Q: What are the target and the starting nanobody like? Here are their sequences.

Target, fatty-acid-CoA ligase from Mycobacterium tuberculosis (possibly a single domain): MVDGANHYPEDIEATIQEITGGRVVAIAVPDDRTEKLVTIIELMKRGRTDEEEKNRLRTVKREVASAISRSHRLRVADVVMVAPGSIPVTTSGKVRRSASVERYLHHEFSRLDAMA

Starting nanobody: EVQLVESGGGVVQPGGSLRLSCAASGSIFSSNIMAWYRQAPGKQRELVALISRNGKTTSADSVKGRFTISRVNAKDTVYLQMNSLRPEDTALYYCYMIAETDGDAYHYWGQGTLVTVSS

Modelled complex:
Amino acid sequence: MVDGANHYPEDIEATIQEITGGRVVAIAVPDDRTEKLVTIIELMKRGRTDEEEKNRLRTVKREVASAISRSHRLRVADVVMVAPGSIPVTTSGKVRRSASVERYLHHEFSRLDAMA
Amino acid sequence: EVQLVESGGGVVQPGGSLRLSCAASGSIFSSNIMAWYRQAPGKQRELVALISRNGKTTSADSVKGRFTISRVNAKDTVYLQMNSLRPEDTALYYCYMIAETDGDAYHYWGQGTLVTVSS
Repeated sequence: MVDGANHYPEDIEATIQEITGGRVVAIAVPDDRTEKLVTIIELMKRGRTDEEEKNRLRTVKREVASAISRSHRLRVADVVMVAPGSIPVTTSGKVRRSASVERYLHHEFSRLDAMA
Repeated sequence: EVQLVESGGGVVQPGGSLRLSCAASGSIFSSNIMAWYRQAPGKQRELVALISRNGKTTSADSVKGRFTISRVNAKDTVYLQMNSLRPEDTALYYCYMIAETDGDAYHYWGQGTLVTVSS
């Protein structure tokens, strides 16, 4: 159950997957009050230049936050965009949400948009 | 059904110490995150301290230097050593754990243990 009792992580992930097409994990991360919603999204590089890629990432981030707000009435505290293979998975290929919380808290995800 | 059981709360004078502990009453095999939250009367619940499986910790500024969180992974148990207690630390202290089963994250909250700091 992701932050907000009426929202299942699979439903949030599916909304994002319609936009991005890749692996997505939605997690509730401990914060100052209780928990915040964070989404981690695997994206293949598509821009031919650094500027094209930065613009594409900005657009994805905006579209994802908007879609989650409209479809689920949730505020996304962070949209983390990462290279394919970054999200931990089980042996069957299912995303590992608890392990993802730990990696997020330790800043172990390499963000595609952090190099600016 | 898994339940978190806190212990160690009580009444103590300012400047005193208490040690809180929390363990699962059932089996939790993959606790990645353990934490303590607190809620004082009339206030919102707040994170006090958090510890990851690898031992990394985060603490609220209001308790840094006074409270120490620790864990014993083999027991799925988290502790909060509270030193130099102040009246403003009076609150209901909640244990919180995130565990994983087959990729899914499960979030557990304890019922709380009361800490009262008064002269």

A: The target site includes a stretch from A28 to E35, a basic patch at K94, R96 and R97, and a helix displaying S98, V101, E102, L105 and H106. Numbering is sequential along each chain, with no antibody scheme. Every structure and outcome here is computed, and none is measured.

Q: What does the first step, N32->I with G103->V, do?

A: It is predicted to boost binding and becomes the running best. In CDR1, isoleucine trades a hydrogen bond to target S98 for broader packing on target S98, V101 and E102. In CDR3, valine rests against target K94 and R96, keeps a backbone hydrogen bond with target R97 and adds one with target S98. Burying more surface probably helps, but the changes share the credit.

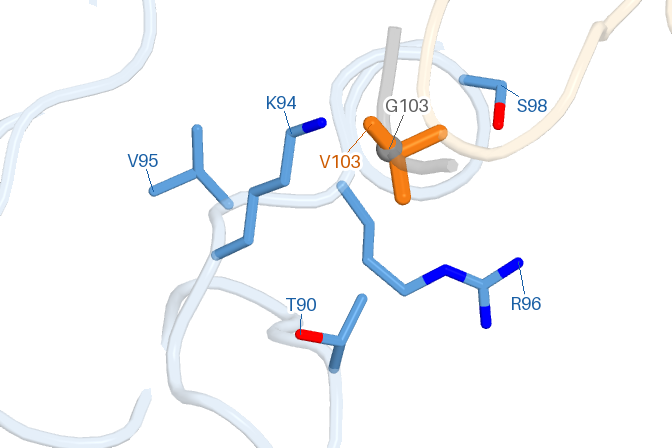
G103->V near target T90, K94, V95, R96 and S98, with the old side chain gray, the new one orange and target residues blue. Throughout, dashed lines are the polar contacts of just the one model drawn; a bond that most other predictions lack is treated as absent in the text.

Q: What about K56->L, Y96->F, I98->V and V103->T?

A: They are predicted to diminish binding sharply, leaving no reliable pose. Binder K56 has no steady contact to lose, but binder Y96 and I98 both lie against target P30, and both get trimmed. Threonine also adds polarity beside target K94 and R96. Any of these could matter.

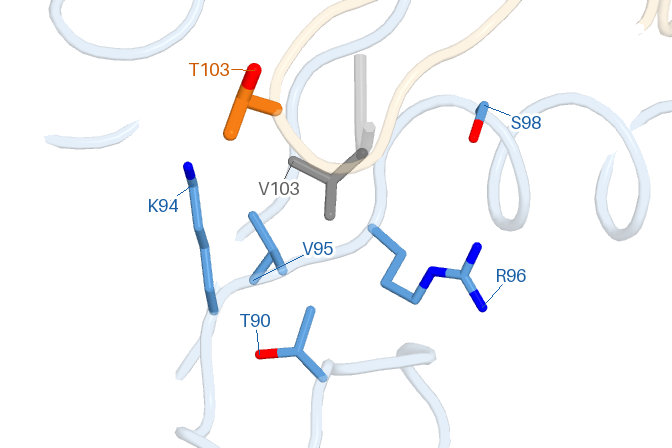
V103->T overlaid on the earlier pose, with target T90, K94, V95, R96 and S98.

Q: And I33->A, T57->I, I98->L and D104->N?

A: This set is predicted to boost binding and is carried forward. The pose shifts, and binder position 98 moves from target P30 to target V101 and E102, where leucine's shape may suit the helix. Alanine gives up contact with target L105, while the new isoleucine only grazes target H106. Asparagine replaces a salt bridge to target R97 with a hydrogen bond, and the binder framework gains hydrogen bonds to target D32.

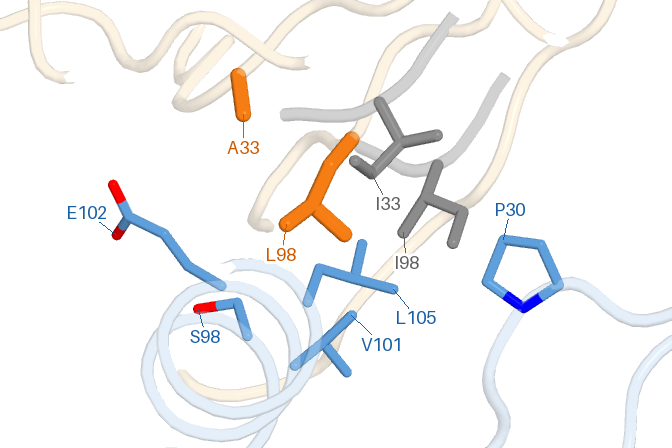
I98->L and I33->A, with target P30, S98, V101, E102 and L105.

Q: How do L50->P, T58->Q, V103->T and A105->F fare?

A: Predicted binding diminishes greatly, and the placement becomes uncertain. In the running best, CDR2's L50 covers target L105 and H106, binder T58 hydrogen-bonds to that histidine, and binder V103 and A105 sit by target S98. Proline may distort the backbone, or phenylalanine may crowd a small space.

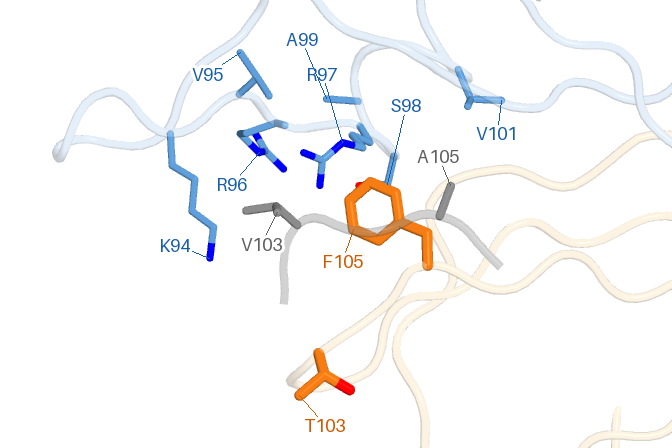
A105->F and V103->T overlaid on the earlier pose, with target K94, R96, R97, S98 and V101.

Q: What comes of L50->I, Y96->F, E100->R and H107->K?

A: These are predicted to diminish binding severely, with no dependable pose. Arginine puts a positive charge where binder E100 forms a salt bridge with target R96, so repulsion is plausible. However, the other changes also alter residues that contact target A28, P30 and the helix.

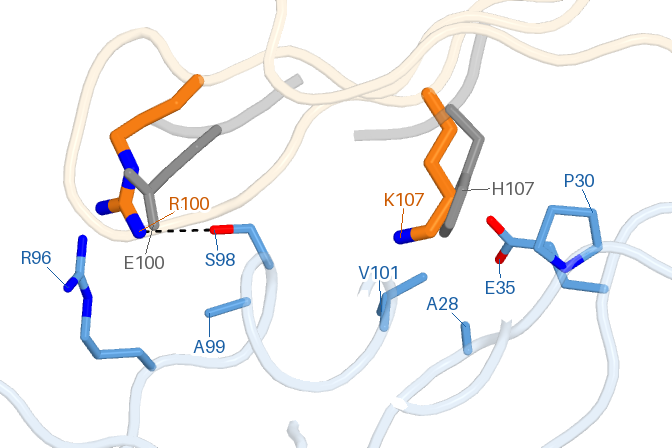
H107->K and E100->R, with target A28, P30, E35, R96, S98 and V101.

Q: What does T101->P do alone?

A: It is predicted to boost binding and joins the running best. Neither residue at this CDR3 position touches the target steadily, so direct contacts don't explain the gain. Proline may favor a useful loop shape: binder L98 and A99 gain contacts with target S98, although binder D102 loses its salt bridge to target K94.

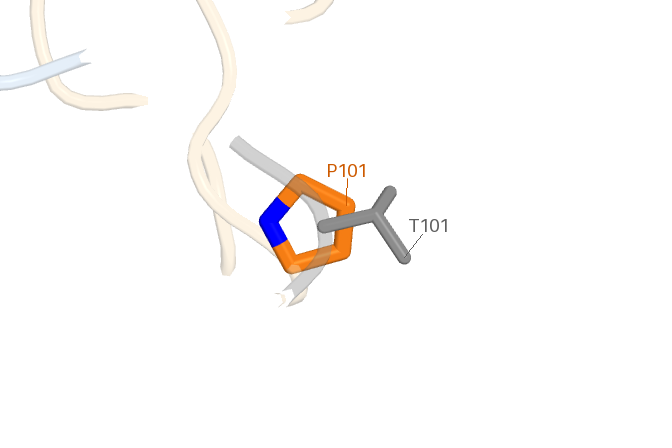
T101->P, with no target residue near enough to draw.

Q: How about L50->R, S52->G, Y96->F and E100->I?

A: The step is predicted to diminish binding greatly, and no clear pose emerges. Glycine removes the hydroxyl from a serine that hydrogen-bonds to target E102 and H106, and isoleucine cannot form a salt bridge with target R96. Arginine may also fit poorly against the nonpolar target L105.

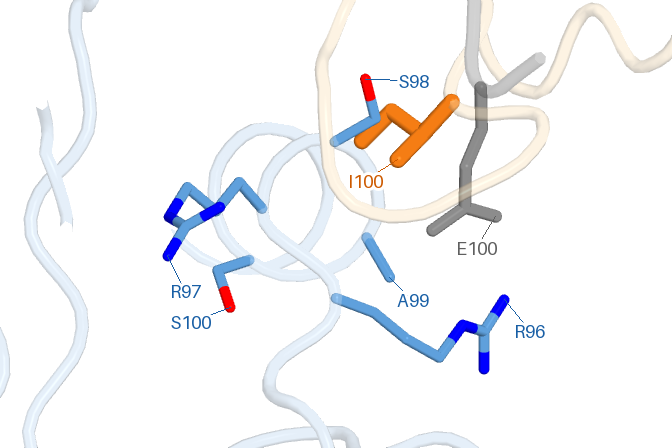
E100->I overlaid on the earlier pose, with target R96, R97, S98, A99 and S100.

Q: And T58->H with L98->N?

A: Together they diminish predicted binding steeply, leaving the new contacts unresolved. Asparagine is polar, whereas the leucine it replaces nestles against target S98, V101 and E102. Histidine may be too bulky to reproduce threonine's hydrogen bond to target H106. Either could be responsible.

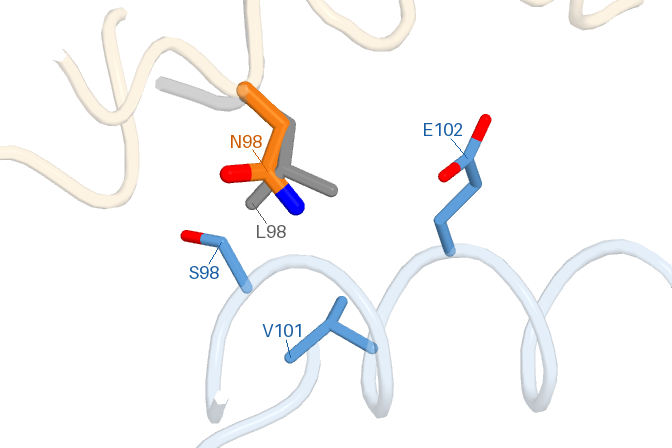
L98->N overlaid on the earlier pose, with target S98, V101 and E102.

Q: What happens with Y96->E?

A: This change alone is predicted to diminish binding sharply, and the pose becomes unreliable. The tyrosine lies against target P30, and aromatic rings commonly pair well with proline. Glutamate offers no ring and brings negative charge toward an acidic stretch, which probably makes it a poor match.

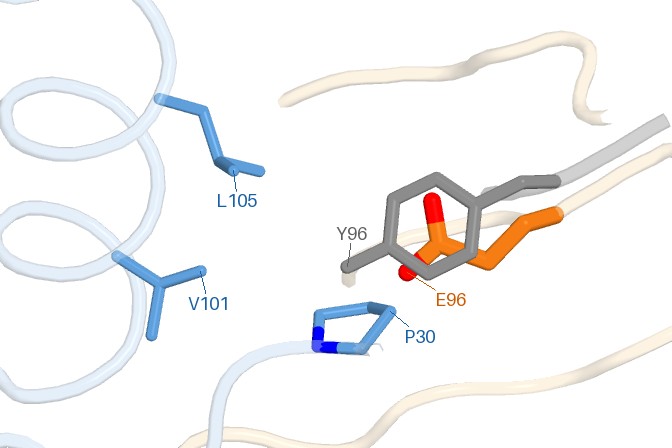
Y96->E, with target P30, V101 and L105.

Q: What of S52->Y, Y96->K, L98->F and A99->E?

A: They are expected to diminish binding heavily, with no trustworthy placement. The ring against target P30 disappears, and larger rings replace compact residues facing the target helix. Binder position 99, whose backbone bonds to target S98, also gains a charge. Lost packing and crowding are both plausible.

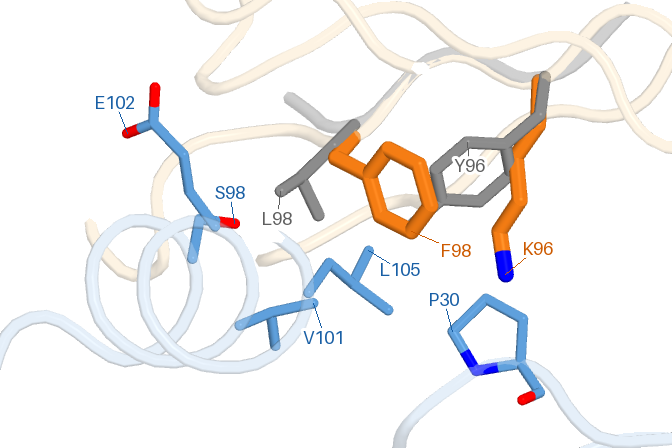
L98->F and Y96->K overlaid on the earlier pose, with target P30, S98, V101, E102 and L105.

Q: How does I57->G compare?

A: It is predicted to diminish binding, though less drastically. The isoleucine only brushes target H106, and glycine makes no lasting contact. Neighboring binder K56 stops packing against target H106 and E108, suggesting that glycine loosens this part of CDR2.

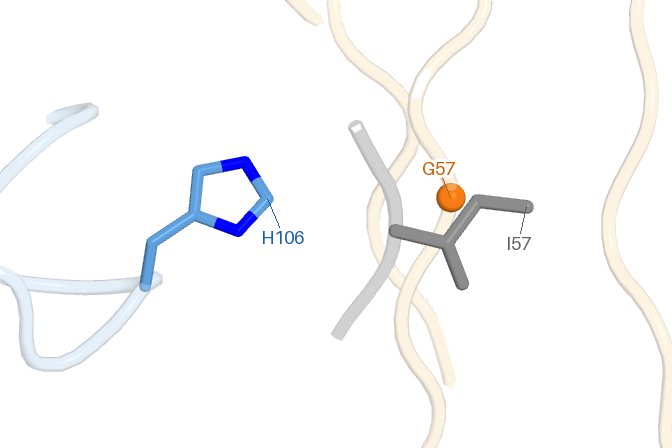
I57->G, with target H106.

Q: And I32->F with E100->D?

A: The pair is predicted to diminish binding greatly, without a settled pose. Aspartate keeps the charge but shortens the reach toward target R96. Phenylalanine may be too large where isoleucine meets target S98 and E102. The two effects can't be separated.

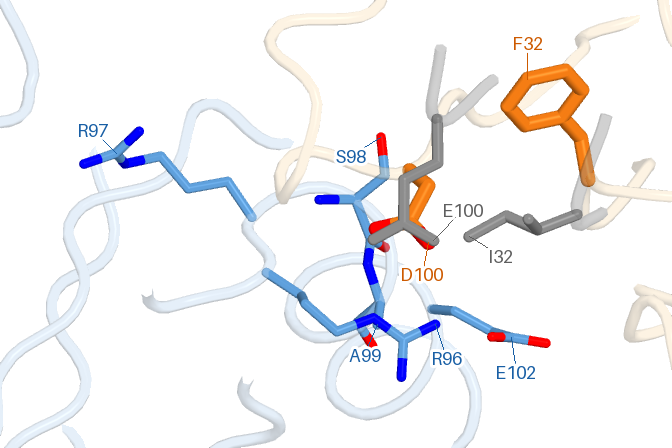
E100->D and I32->F overlaid on the earlier pose, with target R96, R97, S98, A99 and E102.

Q: What does E100->H do?

A: By itself, it strongly diminishes predicted binding. Histidine loses the salt bridge and packing with target R96 and only skims target S98. Binder L98 and A99 also lose contact with that serine, so the glutamate seems to anchor the surrounding loop.

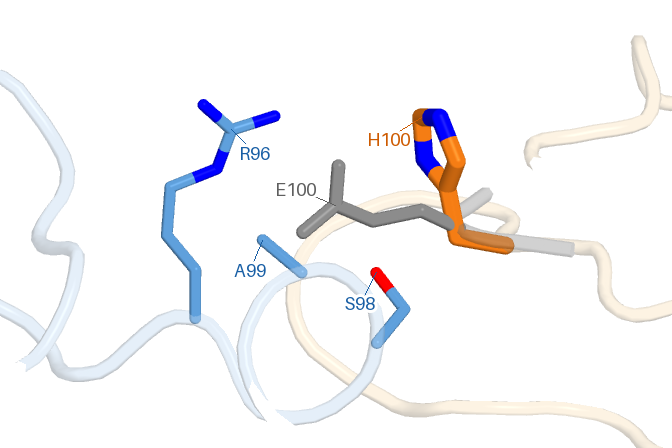
E100->H, with target R96, S98 and A99.

Q: How about I32->K with S52->Y?

A: Binding is predicted to diminish sharply, and the pose is uncertain. Both original residues contact target E102. Lysine could in principle pair with that glutamate, but it may sacrifice isoleucine's packing, while tyrosine holds its hydroxyl much farther out than serine does.

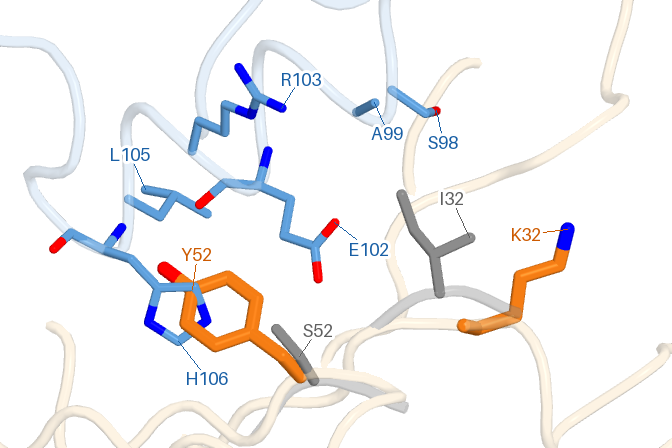
S52->Y and I32->K overlaid on the earlier pose, with target S98, E102, L105 and H106.

Q: What follows from I32->Y with V103->L?

A: This step is predicted to diminish binding greatly. Tyrosine keeps contact with target S98 but loses target E102. Leucine preserves the backbone bond with target R97 and adds packing on target T90 and K94. The contacts don't fully explain so large a drop, and extra packing evidently guarantees no gain.

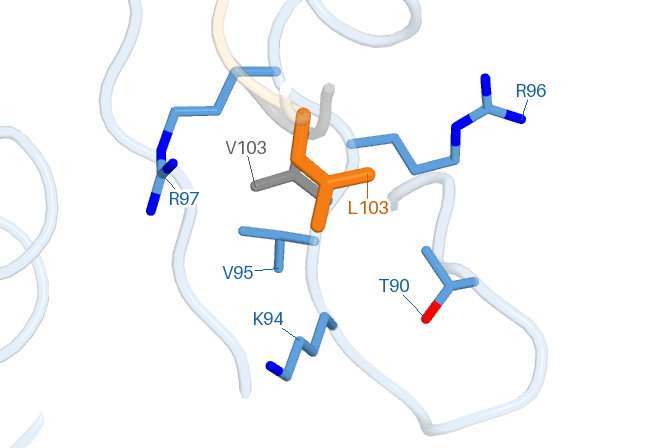
V103->L, with target T90, K94, V95, R96 and R97.

Q: And V103->G?

A: Restoring the starting glycine is predicted to diminish binding severely. The backbone bond with target R97 disappears, as does binder A105's packing on that arginine. Glycine makes this bond in the starting design, so valine's role here is probably to hold the remodelled loop in shape.

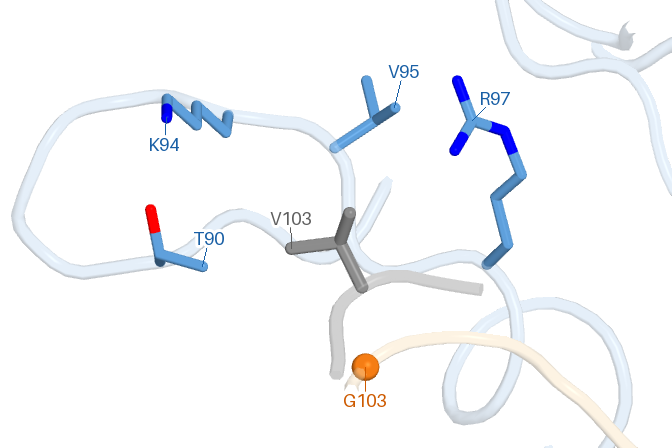
V103->G, with target T90, K94, V95 and R97.

Q: What do T58->I and N104->P do?

A: They diminish predicted binding by a wide margin, with no convincing pose. Isoleucine lacks threonine's hydroxyl for bonding to target H106. Proline has neither a side-chain amide nor a backbone NH, so it probably disrupts asparagine's hydrogen bonds to target R97 and S98.

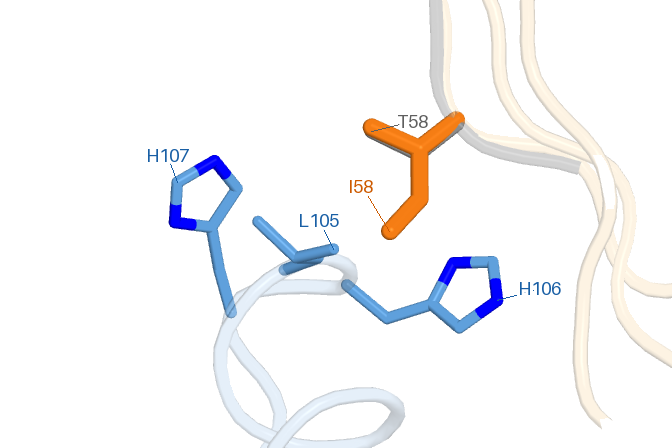
T58->I overlaid on the earlier pose, with target L105, H106 and H107.

Q: How does L50->G with Y96->F fare?

A: It is predicted to diminish binding steeply, leaving the placement unclear. Glycine removes the side chain covering target L105 and H106, likely opening a gap. Phenylalanine retains a ring for target P30, but this change never appears alone, so its own cost is unknown.

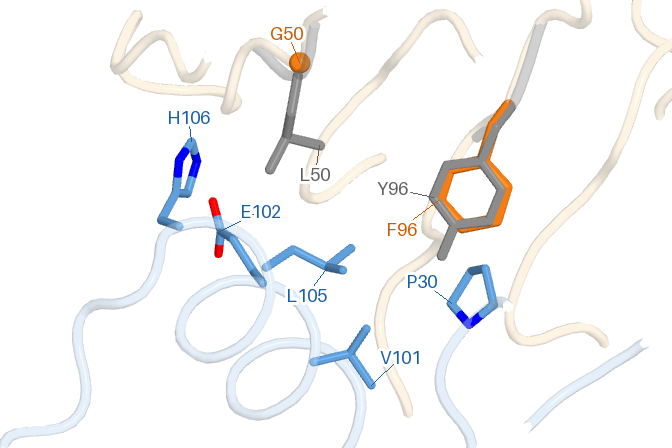
Y96->F and L50->G overlaid on the earlier pose, with target P30, V101, E102, L105 and H106.

Q: What about Y96->L, L98->I, A99->P and H107->F?

A: These are predicted to diminish binding greatly, with no reliable pose. They remove the ring at target P30 and reshape the side chain facing the helix. Proline may disturb the backbone bond to target S98, and phenylalanine cannot copy histidine's hydrogen bond to target A28.

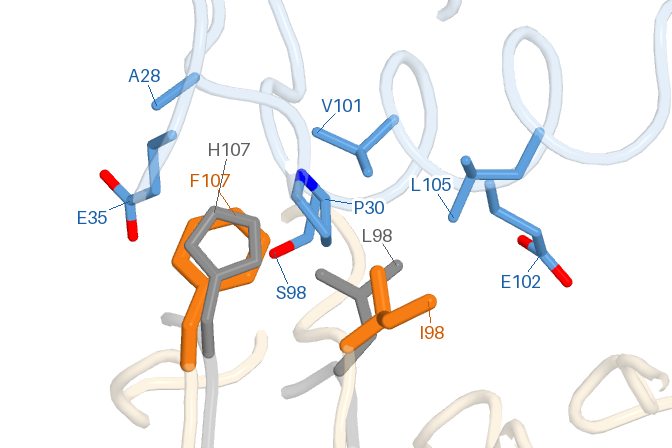
H107->F and L98->I overlaid on the earlier pose, with target A28, P30, S98, V101 and E102.

Q: Which design is best overall?

A: The one from step six, carrying N32->I, I33->A, T57->I, I98->L, T101->P, G103->V and D104->N. Together these are predicted to boost binding greatly over the start, and the interface is modelled with confidence.

Its sequence: EVQLVESGGGVVQPGGSLRLSCAASGSIFSSIAMAWYRQAPGKQRELVALISRNGKITSADSVKGRFTISRVNAKDTVYLQMNSLRPEDTALYYCYMLAEPDVNAYHYWGQGTLVTVSS

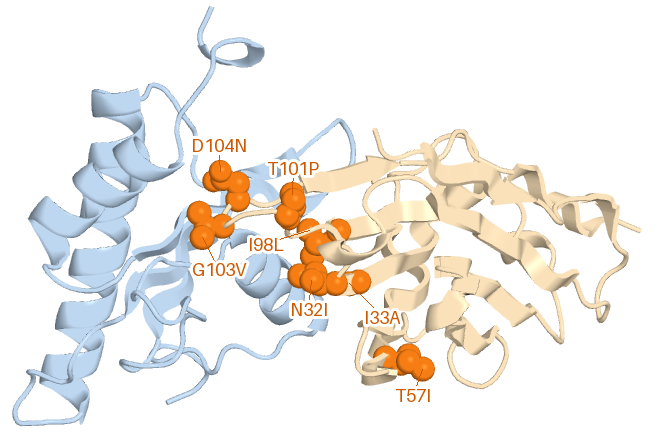
The final complex, with the target pale blue, the binder pale orange and side chains that differ from the start as orange spheres.

Q: So what does this target want from a binder?

A: The predictions favor medium-sized nonpolar side chains against the target helix, supplied by binder I32, L50 and L98, though that evidence comes from combined changes. With the same caveat, they favor small hydrogen-bonding residues, binder S52 and T58, beside target H106.

Single changes give firmer support to binder Y96 against target P30 and binder E100 paired with target R96. They also favor binder I57, P101 and V103, probably for maintaining loop shape, which lets the CDR3 backbone bond to target R97 and S98.

On the binder, the predictions argue against charge at position 96, losing glutamate at 100, and glycine at 57 or 103. More tentatively, they disfavor bulky rings at 32, 52, 98 and 105.